Side-chain changes in a minibinder against a bacterial DUF7768 domain-containing protein

The binder covers a β-strand near the C-terminus of a bacterial DUF7768 domain-containing protein, together with the flanking loops and nearby helical surface. It is a 63-residue minibinder whose second strand pairs with the target strand through backbone hydrogen bonds, while its first helix lies against the adjoining surface. All structures and outcomes described here are computed, and none comes from an experiment.

Target sequence: MQKLRLKVYICSPYKNNPEENRRKALQYCRKAFEEGYLPIAPHAYFPQFLDETTEREQGLEMALQLLLECQELWVFGPEITEGMRREIEYAKKFGIPIKCFYFKKVDQVKEILKGSGTDEQKH

Starting binder sequence: MPKIKKEVVVPLKVSEEEAEKIAIKLIKALEENGADIVMTVIEFNEKGEATKITIEIEVDENN

Here is the predicted structure of the unmutated complex.
């Protein structure tokens, strides 16, 4: 008997620490797999074949196309980057359910879901 | 020594702002009763309404 997995888009940071953030993204993919989902995490592999300087916008456009094919958006905070904010805004616009994971106190919830144009200070 | 993981699950249908207030209140109560907060998960439907709060905690086996 064949069972199809619903797709979930893994929304998590990448840019500021690519090696560590790719590792974390794969851990989030493992979590989704263990819960019975098919994880989609373009930021974990797009940088392996796309030029981050000249092809960033194409990468984002393709990632958003994949997001629109997913049944849920899974946001892993507490850091919300500009790219993540665009993904959150698209999920809201197209009615894709969102699941937010906070590894600390809930006051970080406001930061994630405010998905506005506000720039977060990075370290 | 050993810690036990537990989950507090609250189904609801409220705005994002209301869900944040509820989650903060729950976390505070849990911490006051000796729980360590591991992770909080808030689920939102296609209309942007919060539908479930899950708080994963660790507590001493003696609790």
């Amino acid at each position: 008997m064949q069972k199809l997995r619903l797709k979930v888009y893994i929304c998590s940071p990448y840019k500021n620490n690519p090696e560590e953030n790719r590792r974390k993204a794969l851990q989030y993919c493992r979590k989704a797999f263990e819960e019975g989902y098919l994880p989609i995490a373009p930021h974990a592999y797009f940088p392996q074949f796309l030029d981050e300087t000249t092809e960033r916008e194409q990468g984002l456009e393709m990632a958003l196309q994949l997001l629109l094919e997913c049944q849920e958006l899974w946001v892993f905070g507490p850091e919300i980057t500009e790219g993540m904010r665009r993904e959150i805004e698209y999920a809201k616009k197209f009615g894709i359910p969102i699941k937010c994971f906070y590894f600390k106190k809930v006051d970080q919830v406001k930061e994630i879901l405010k998905g506005s144009g506000t720039d977060e200070q990075k370290h | 020594m050993p810690k036990i993981k537990k989950e507090v699950v609250v189904p609801l249908k409220v705005s994002e702002e209301e869900a944040e207030k509820i989650a903060i209140k729950l976390i505070k109560a849990l911490e006051e009763n000796g729980a360590d907060i591991v992770m909080t998960v808030i689920e939102f439907n296609e209309k942007g309404e919060a539908t479930k709060i899950t708080i994963e905690i660790e507590v001493d086996e003696n609790n």

At the start, binder T40, I42 and F44 pair with target Y102, C100 and I98, respectively. Between them, binder M39, V41 and E43 cover the row formed by target F103, F101 and K99. Every change is made in the binder, on the best design so far, called the parent sequence, and is judged against it.

Trial 1 makes the change M39E, which is computed to be unfavorable. The methionine, on the binder's second strand, rests against target F101 and F103, whereas the glutamate variant cannot be placed reliably on the target. A likely reason is the cost of pressing a charged group against two nonpolar rings. M39 stays.

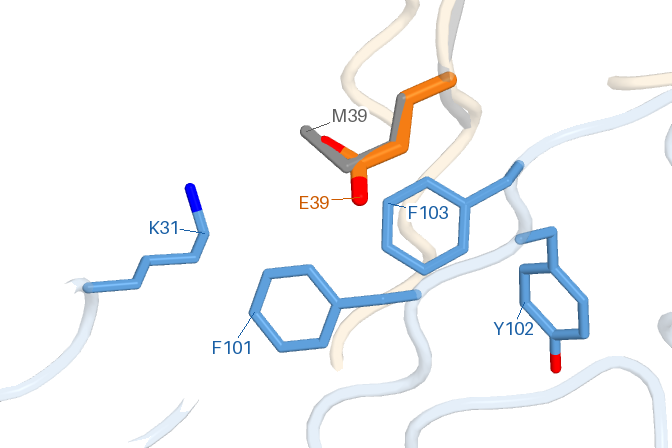
M39E laid onto the parent's pose near target K31, F101, Y102 and F103, with the old side chain in gray, the new one in orange and target residues in blue. The close-ups each come from a single predicted structure, whose polar contacts are dashed; a bond that most other predictions lack is treated as absent in the text.

Trial 2 combines D36E with E46G, and the modelled interface improves. Neither acid at strand position 36 keeps a steady hold on the target. In the loop after the strand, binder E46 lies against target G95, while its glycine replacement only grazes target K92, G95, I96 and P97. Binder E16 also gains a salt bridge to target K92. Glycine may let the loop settle more easily, although the effects of the two changes are not separated. Both enter the parent sequence.

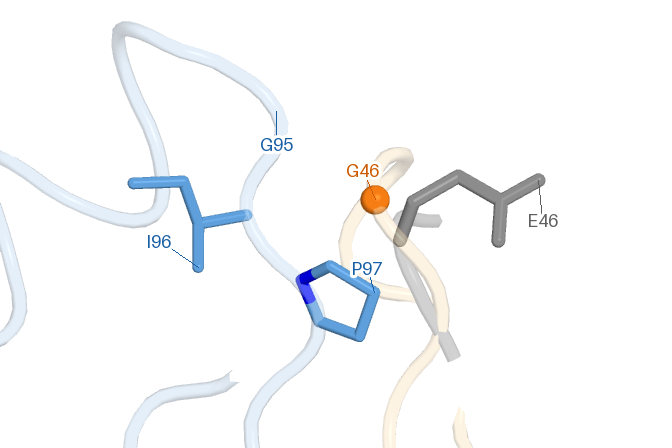
E46G beside target G95, I96 and P97.

In trial 3, E16W and E31D together are computed to be neutral. Both lie in the first helix. Tryptophan trades the salt bridge with target K92 for packing against target I88, K92, I98 and C100. The shorter D31 loses the contact that binder E31 makes with target V106, and binder T40 now leans on target Y102. Gains and losses may cancel, and neither change is kept.

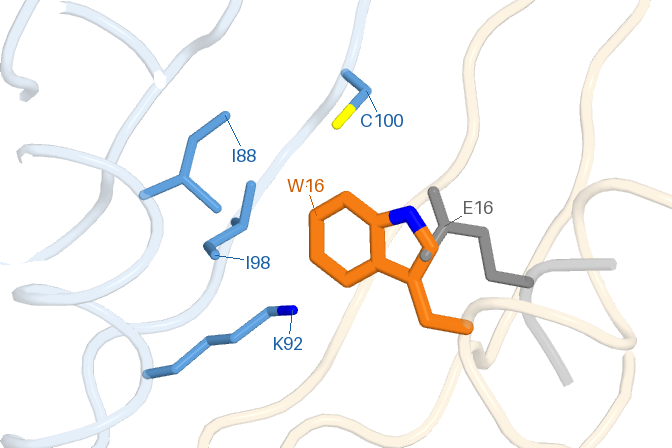
E16W among target I88, K92, I98 and C100.

Trial 4, T40Y, leaves the modelled interface about as good as before. The backbone hydrogen bond to target Y102 persists, and the new ring adds packing against that residue. The binder shifts, bringing its E36 into a salt bridge with target K105 and its I37 against target K104. The contacts do not explain why these additions bring no benefit. T40 is retained.

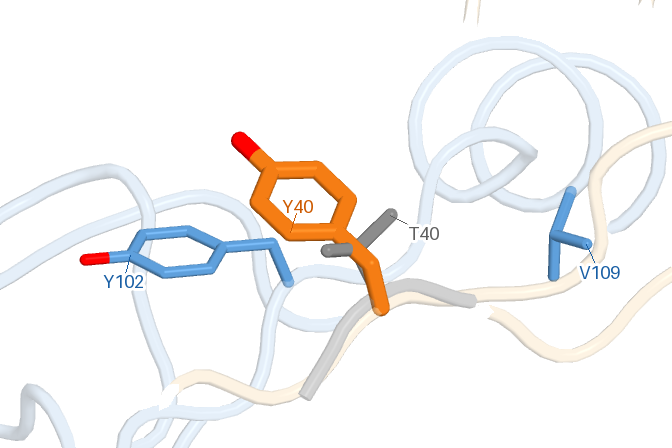
T40Y with target Y102 and V109.

Trial 5 pairs I27D with M39Q, and the modelled interface deteriorates. In the helix, packing against target V106 gives way to a hydrogen bond between the aspartate and that residue's backbone. On the strand, methionine sits against target K31, F101 and F103, but glutamine merely brushes this patch. A polar residue at position 39 is a plausible cause, in line with trial 1, though I27D may contribute. Both changes are dropped.

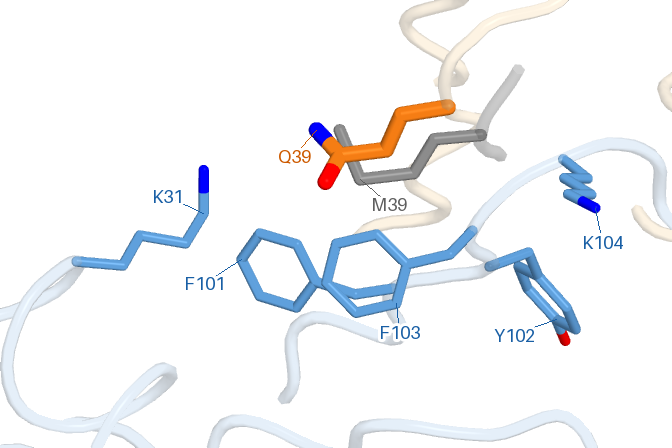
M39Q near target K31, F101, Y102, F103 and K104.

The change in trial 6 is V41I, and it makes no appreciable computed difference. Isoleucine meets target K99 and F101 just as valine does. This strand position seems to have room for one more carbon on a branched aliphatic side chain. Although binder T40 and F44 pick up contacts with target Y102 and L113, respectively, the parent sequence stands.

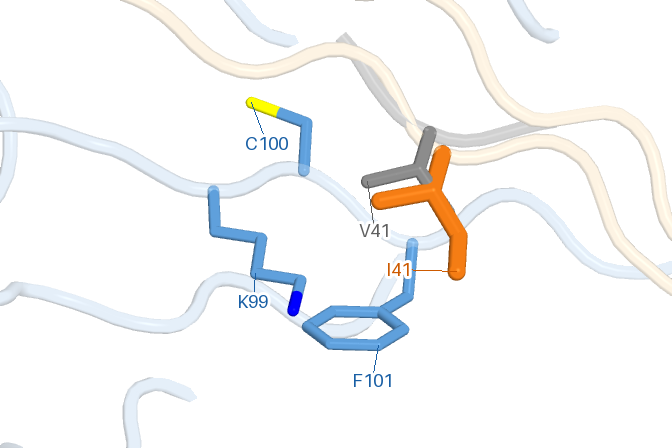
V41I opposite target K99, C100 and F101.

Trial 7 introduces I24L, which is computed to be neutral. From the first helix, isoleucine touches target K110, while leucine makes only glancing contact with target V106 and V109. The contact with K110 therefore appears to contribute little. The change is not carried forward.

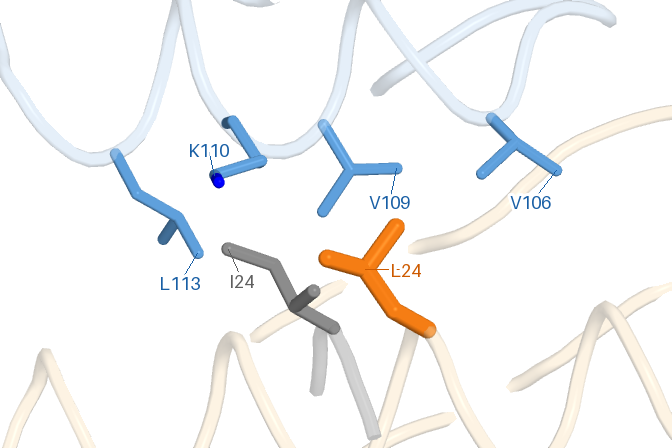
I24L facing target V106, V109, K110 and L113.

With F44I in trial 8, the modelled interface holds level. At this end of the binder strand, isoleucine preserves both the backbone hydrogen bond and the packing with target I98, but lacks the phenylalanine's contact with target C100. A smaller hydrophobic side chain seems sufficient here. F44 remains in the parent sequence.

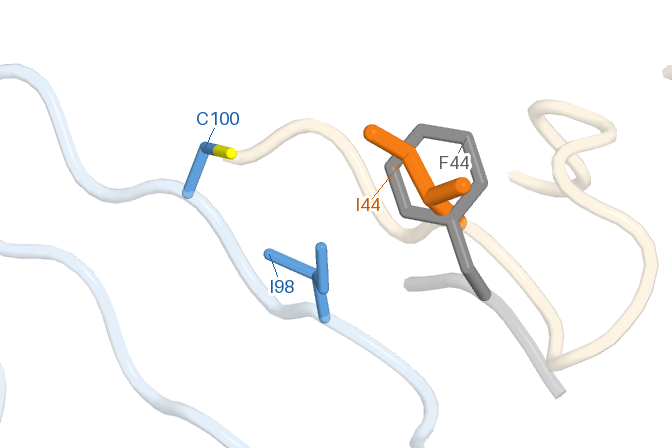
F44I next to target I98 and C100.

Trial 9 applies V41Y and I42E, a combination computed to be strongly unfavorable. In the parent sequence, V41 lies against target K99 and F101, while I42 bonds to the backbone of target C100 and rests its side chain on target Y102. The variant has no dependable placement. Tyrosine may crowd one face of the paired strands, and glutamate may put charge into a nonpolar contact on the other. Either could be responsible, and both are discarded.

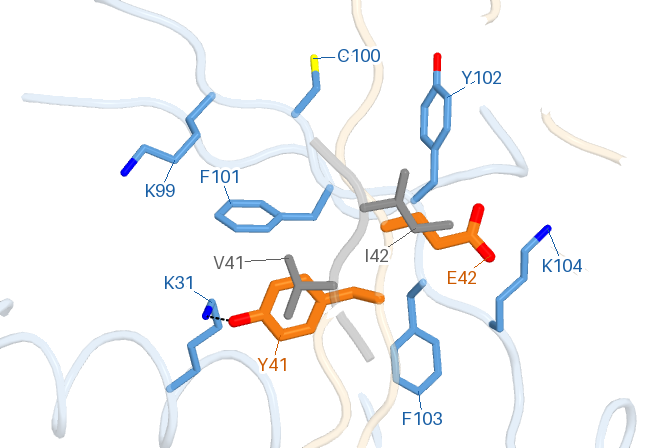
V41Y and I42E with target K31 and the stretch from K99 to K104.

Trial 10 makes the change I24D, with a neutral computed result. The aspartate gives up the isoleucine's contact with target K110 and forms no lasting replacement. Together with trial 7, this suggests that the interface depends little on this helix side chain. I24 is kept.

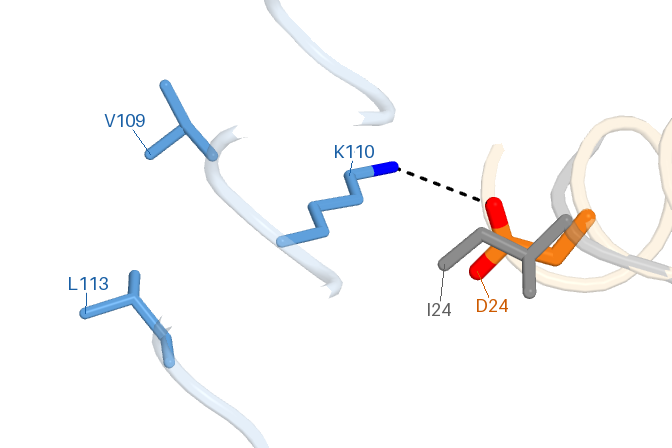
I24D near target V109, K110 and L113.

In trial 11, G46D, the modelled interface deteriorates sharply. Glycine skims target K92 and the loop from G95 to P97, and with aspartate the binder's position becomes uncertain. A side chain may crowd this close approach, or the binder loop may prefer backbone angles that glycine adopts readily. Either reading fits the improvement that accompanies removal of glutamate here in trial 2. G46 stays.

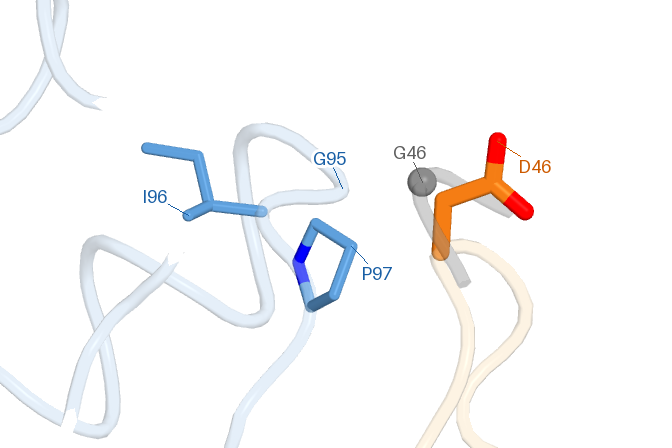
G46D alongside target G95, I96 and P97.

Trial 12 tests I27V, and the modelled interface neither improves nor deteriorates. Removing one carbon reduces this helix residue's packing against target V106 to a light touch, so close contact there appears dispensable. The parent sequence is unchanged.

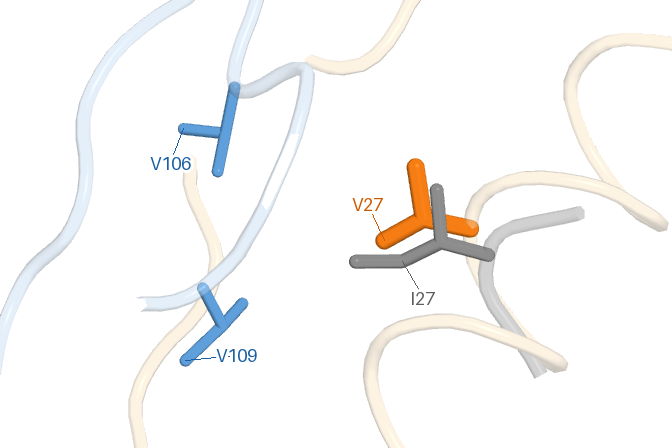
I27V with target V106 and V109.

Trial 13 introduces E20Y, which is computed to be favorable. The glutamate, in the first helix, hardly reaches target Y102. Tyrosine forms a hydrogen bond to it and lies against both Y102 and target L113. The gain probably comes from a ring that covers nonpolar surface while still offering a polar group. Y20 joins the parent sequence.

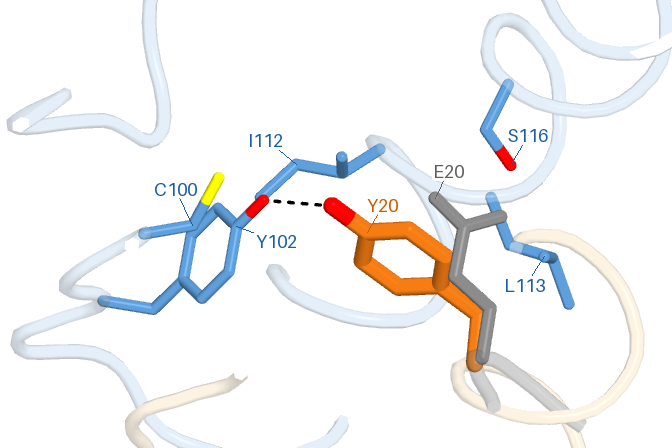
E20Y among target C100, Y102, I112, L113 and S116.

Trial 14 combines E43R and F44W, and the modelled interface deteriorates greatly. Beforehand, binder E43 lies along target K99, and binder F44 pairs with target I98 while covering I98 and C100. Afterward, no reliable arrangement of the complex emerges. Arginine could be repelled by the target lysine, and tryptophan could be too large for a site that accepts phenylalanine or isoleucine. The trial cannot distinguish these causes, and neither change is kept.

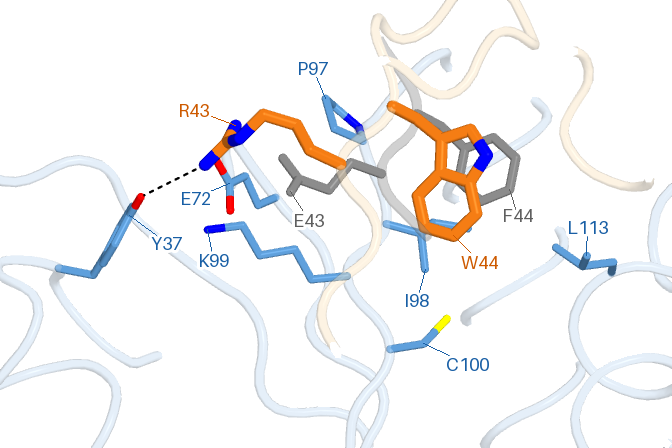
E43R and F44W with target residues including P97, I98, K99, C100 and L113.

The change in trial 15, M39V, is computed to be favorable. Valine covers target F101 and F103 as methionine does, while binder I24 and I27 lose their contacts with target K110 and V106. The contacts alone do not account for the gain. Valine is nonpolar, unlike the glutamate and glutamine tried here, and its β-branched shape may steady the strand better than flexible methionine. V39 is carried forward.

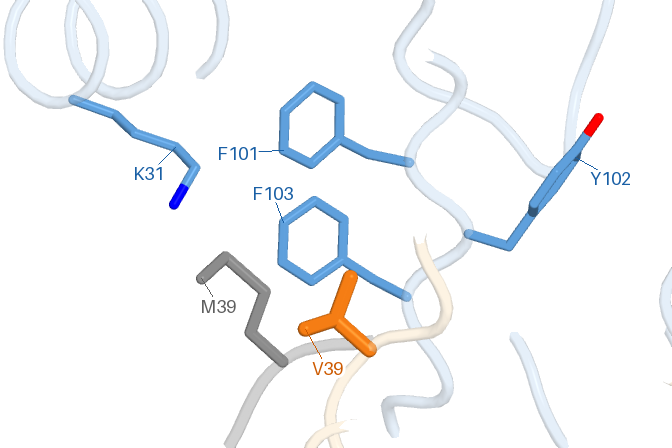
M39V beside target K31, F101, Y102 and F103.

Trial 16 makes the change V41W, which is computed to be strongly unfavorable. Valine fits against target K99 and F101, but the tryptophan variant finds no convincing position on the target. Since isoleucine is tolerated and the tyrosine-containing variant of trial 9 also fares very poorly, the site probably lacks room for a large ring. V41 remains.

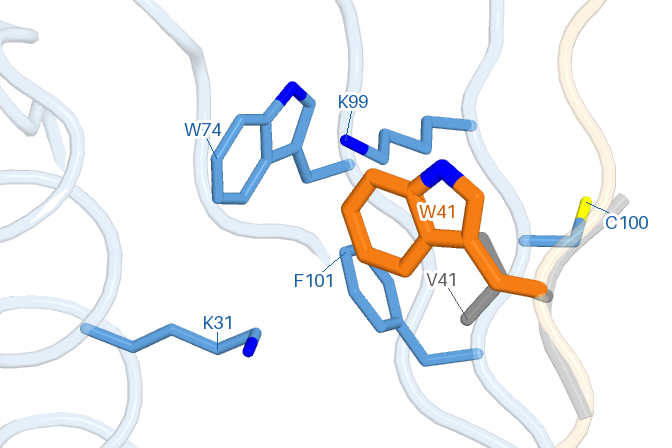
V41W laid onto the parent's pose near target K31, W74, K99, C100 and F101.

The best design overall comes from trial 15 and carries E20Y, D36E, M39V and E46G. Its interface is predicted with confidence and is computed to be far better than the starting one.

Final binder sequence: MPKIKKEVVVPLKVSEEEAYKIAIKLIKALEENGAEIVVTVIEFNGKGEATKITIEIEVDENN

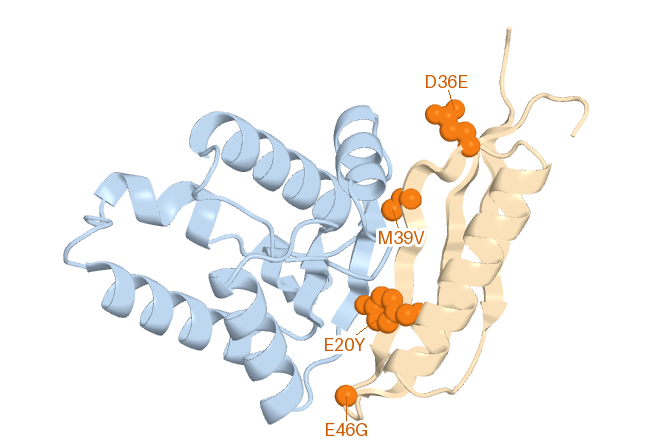
The final complex, with the target in pale blue, the binder in pale orange and the side chains that differ from the start as orange spheres.

The predictions favor a binder built around strand pairing, with backbone hydrogen bonds from binder V38, T40, I42 and F44 to target K104, Y102, C100 and I98. Along that strand they favor compact hydrophobic side chains: valine at position 39 against target F101 and F103, and valine or isoleucine at 41 against target K99 and F101. Position 44 accepts phenylalanine or isoleucine against target I98, and the loop does best with glycine at 46. In the helix, tyrosine at 20 is favored against target Y102, whereas position 24 is permissive and 27 tolerates valine. Binder E16 and E31 form salt bridges with target K92 and K104, although neither is shown to be essential.

The predictions argue against glutamate, and probably other polar residues, at 39, against large aromatic rings at 41, and against aspartate at 46. Aspartate at 27, glutamate at 42, arginine at 43 and tryptophan at 44 also merit caution, though each appears only within an unfavorable pair of changes.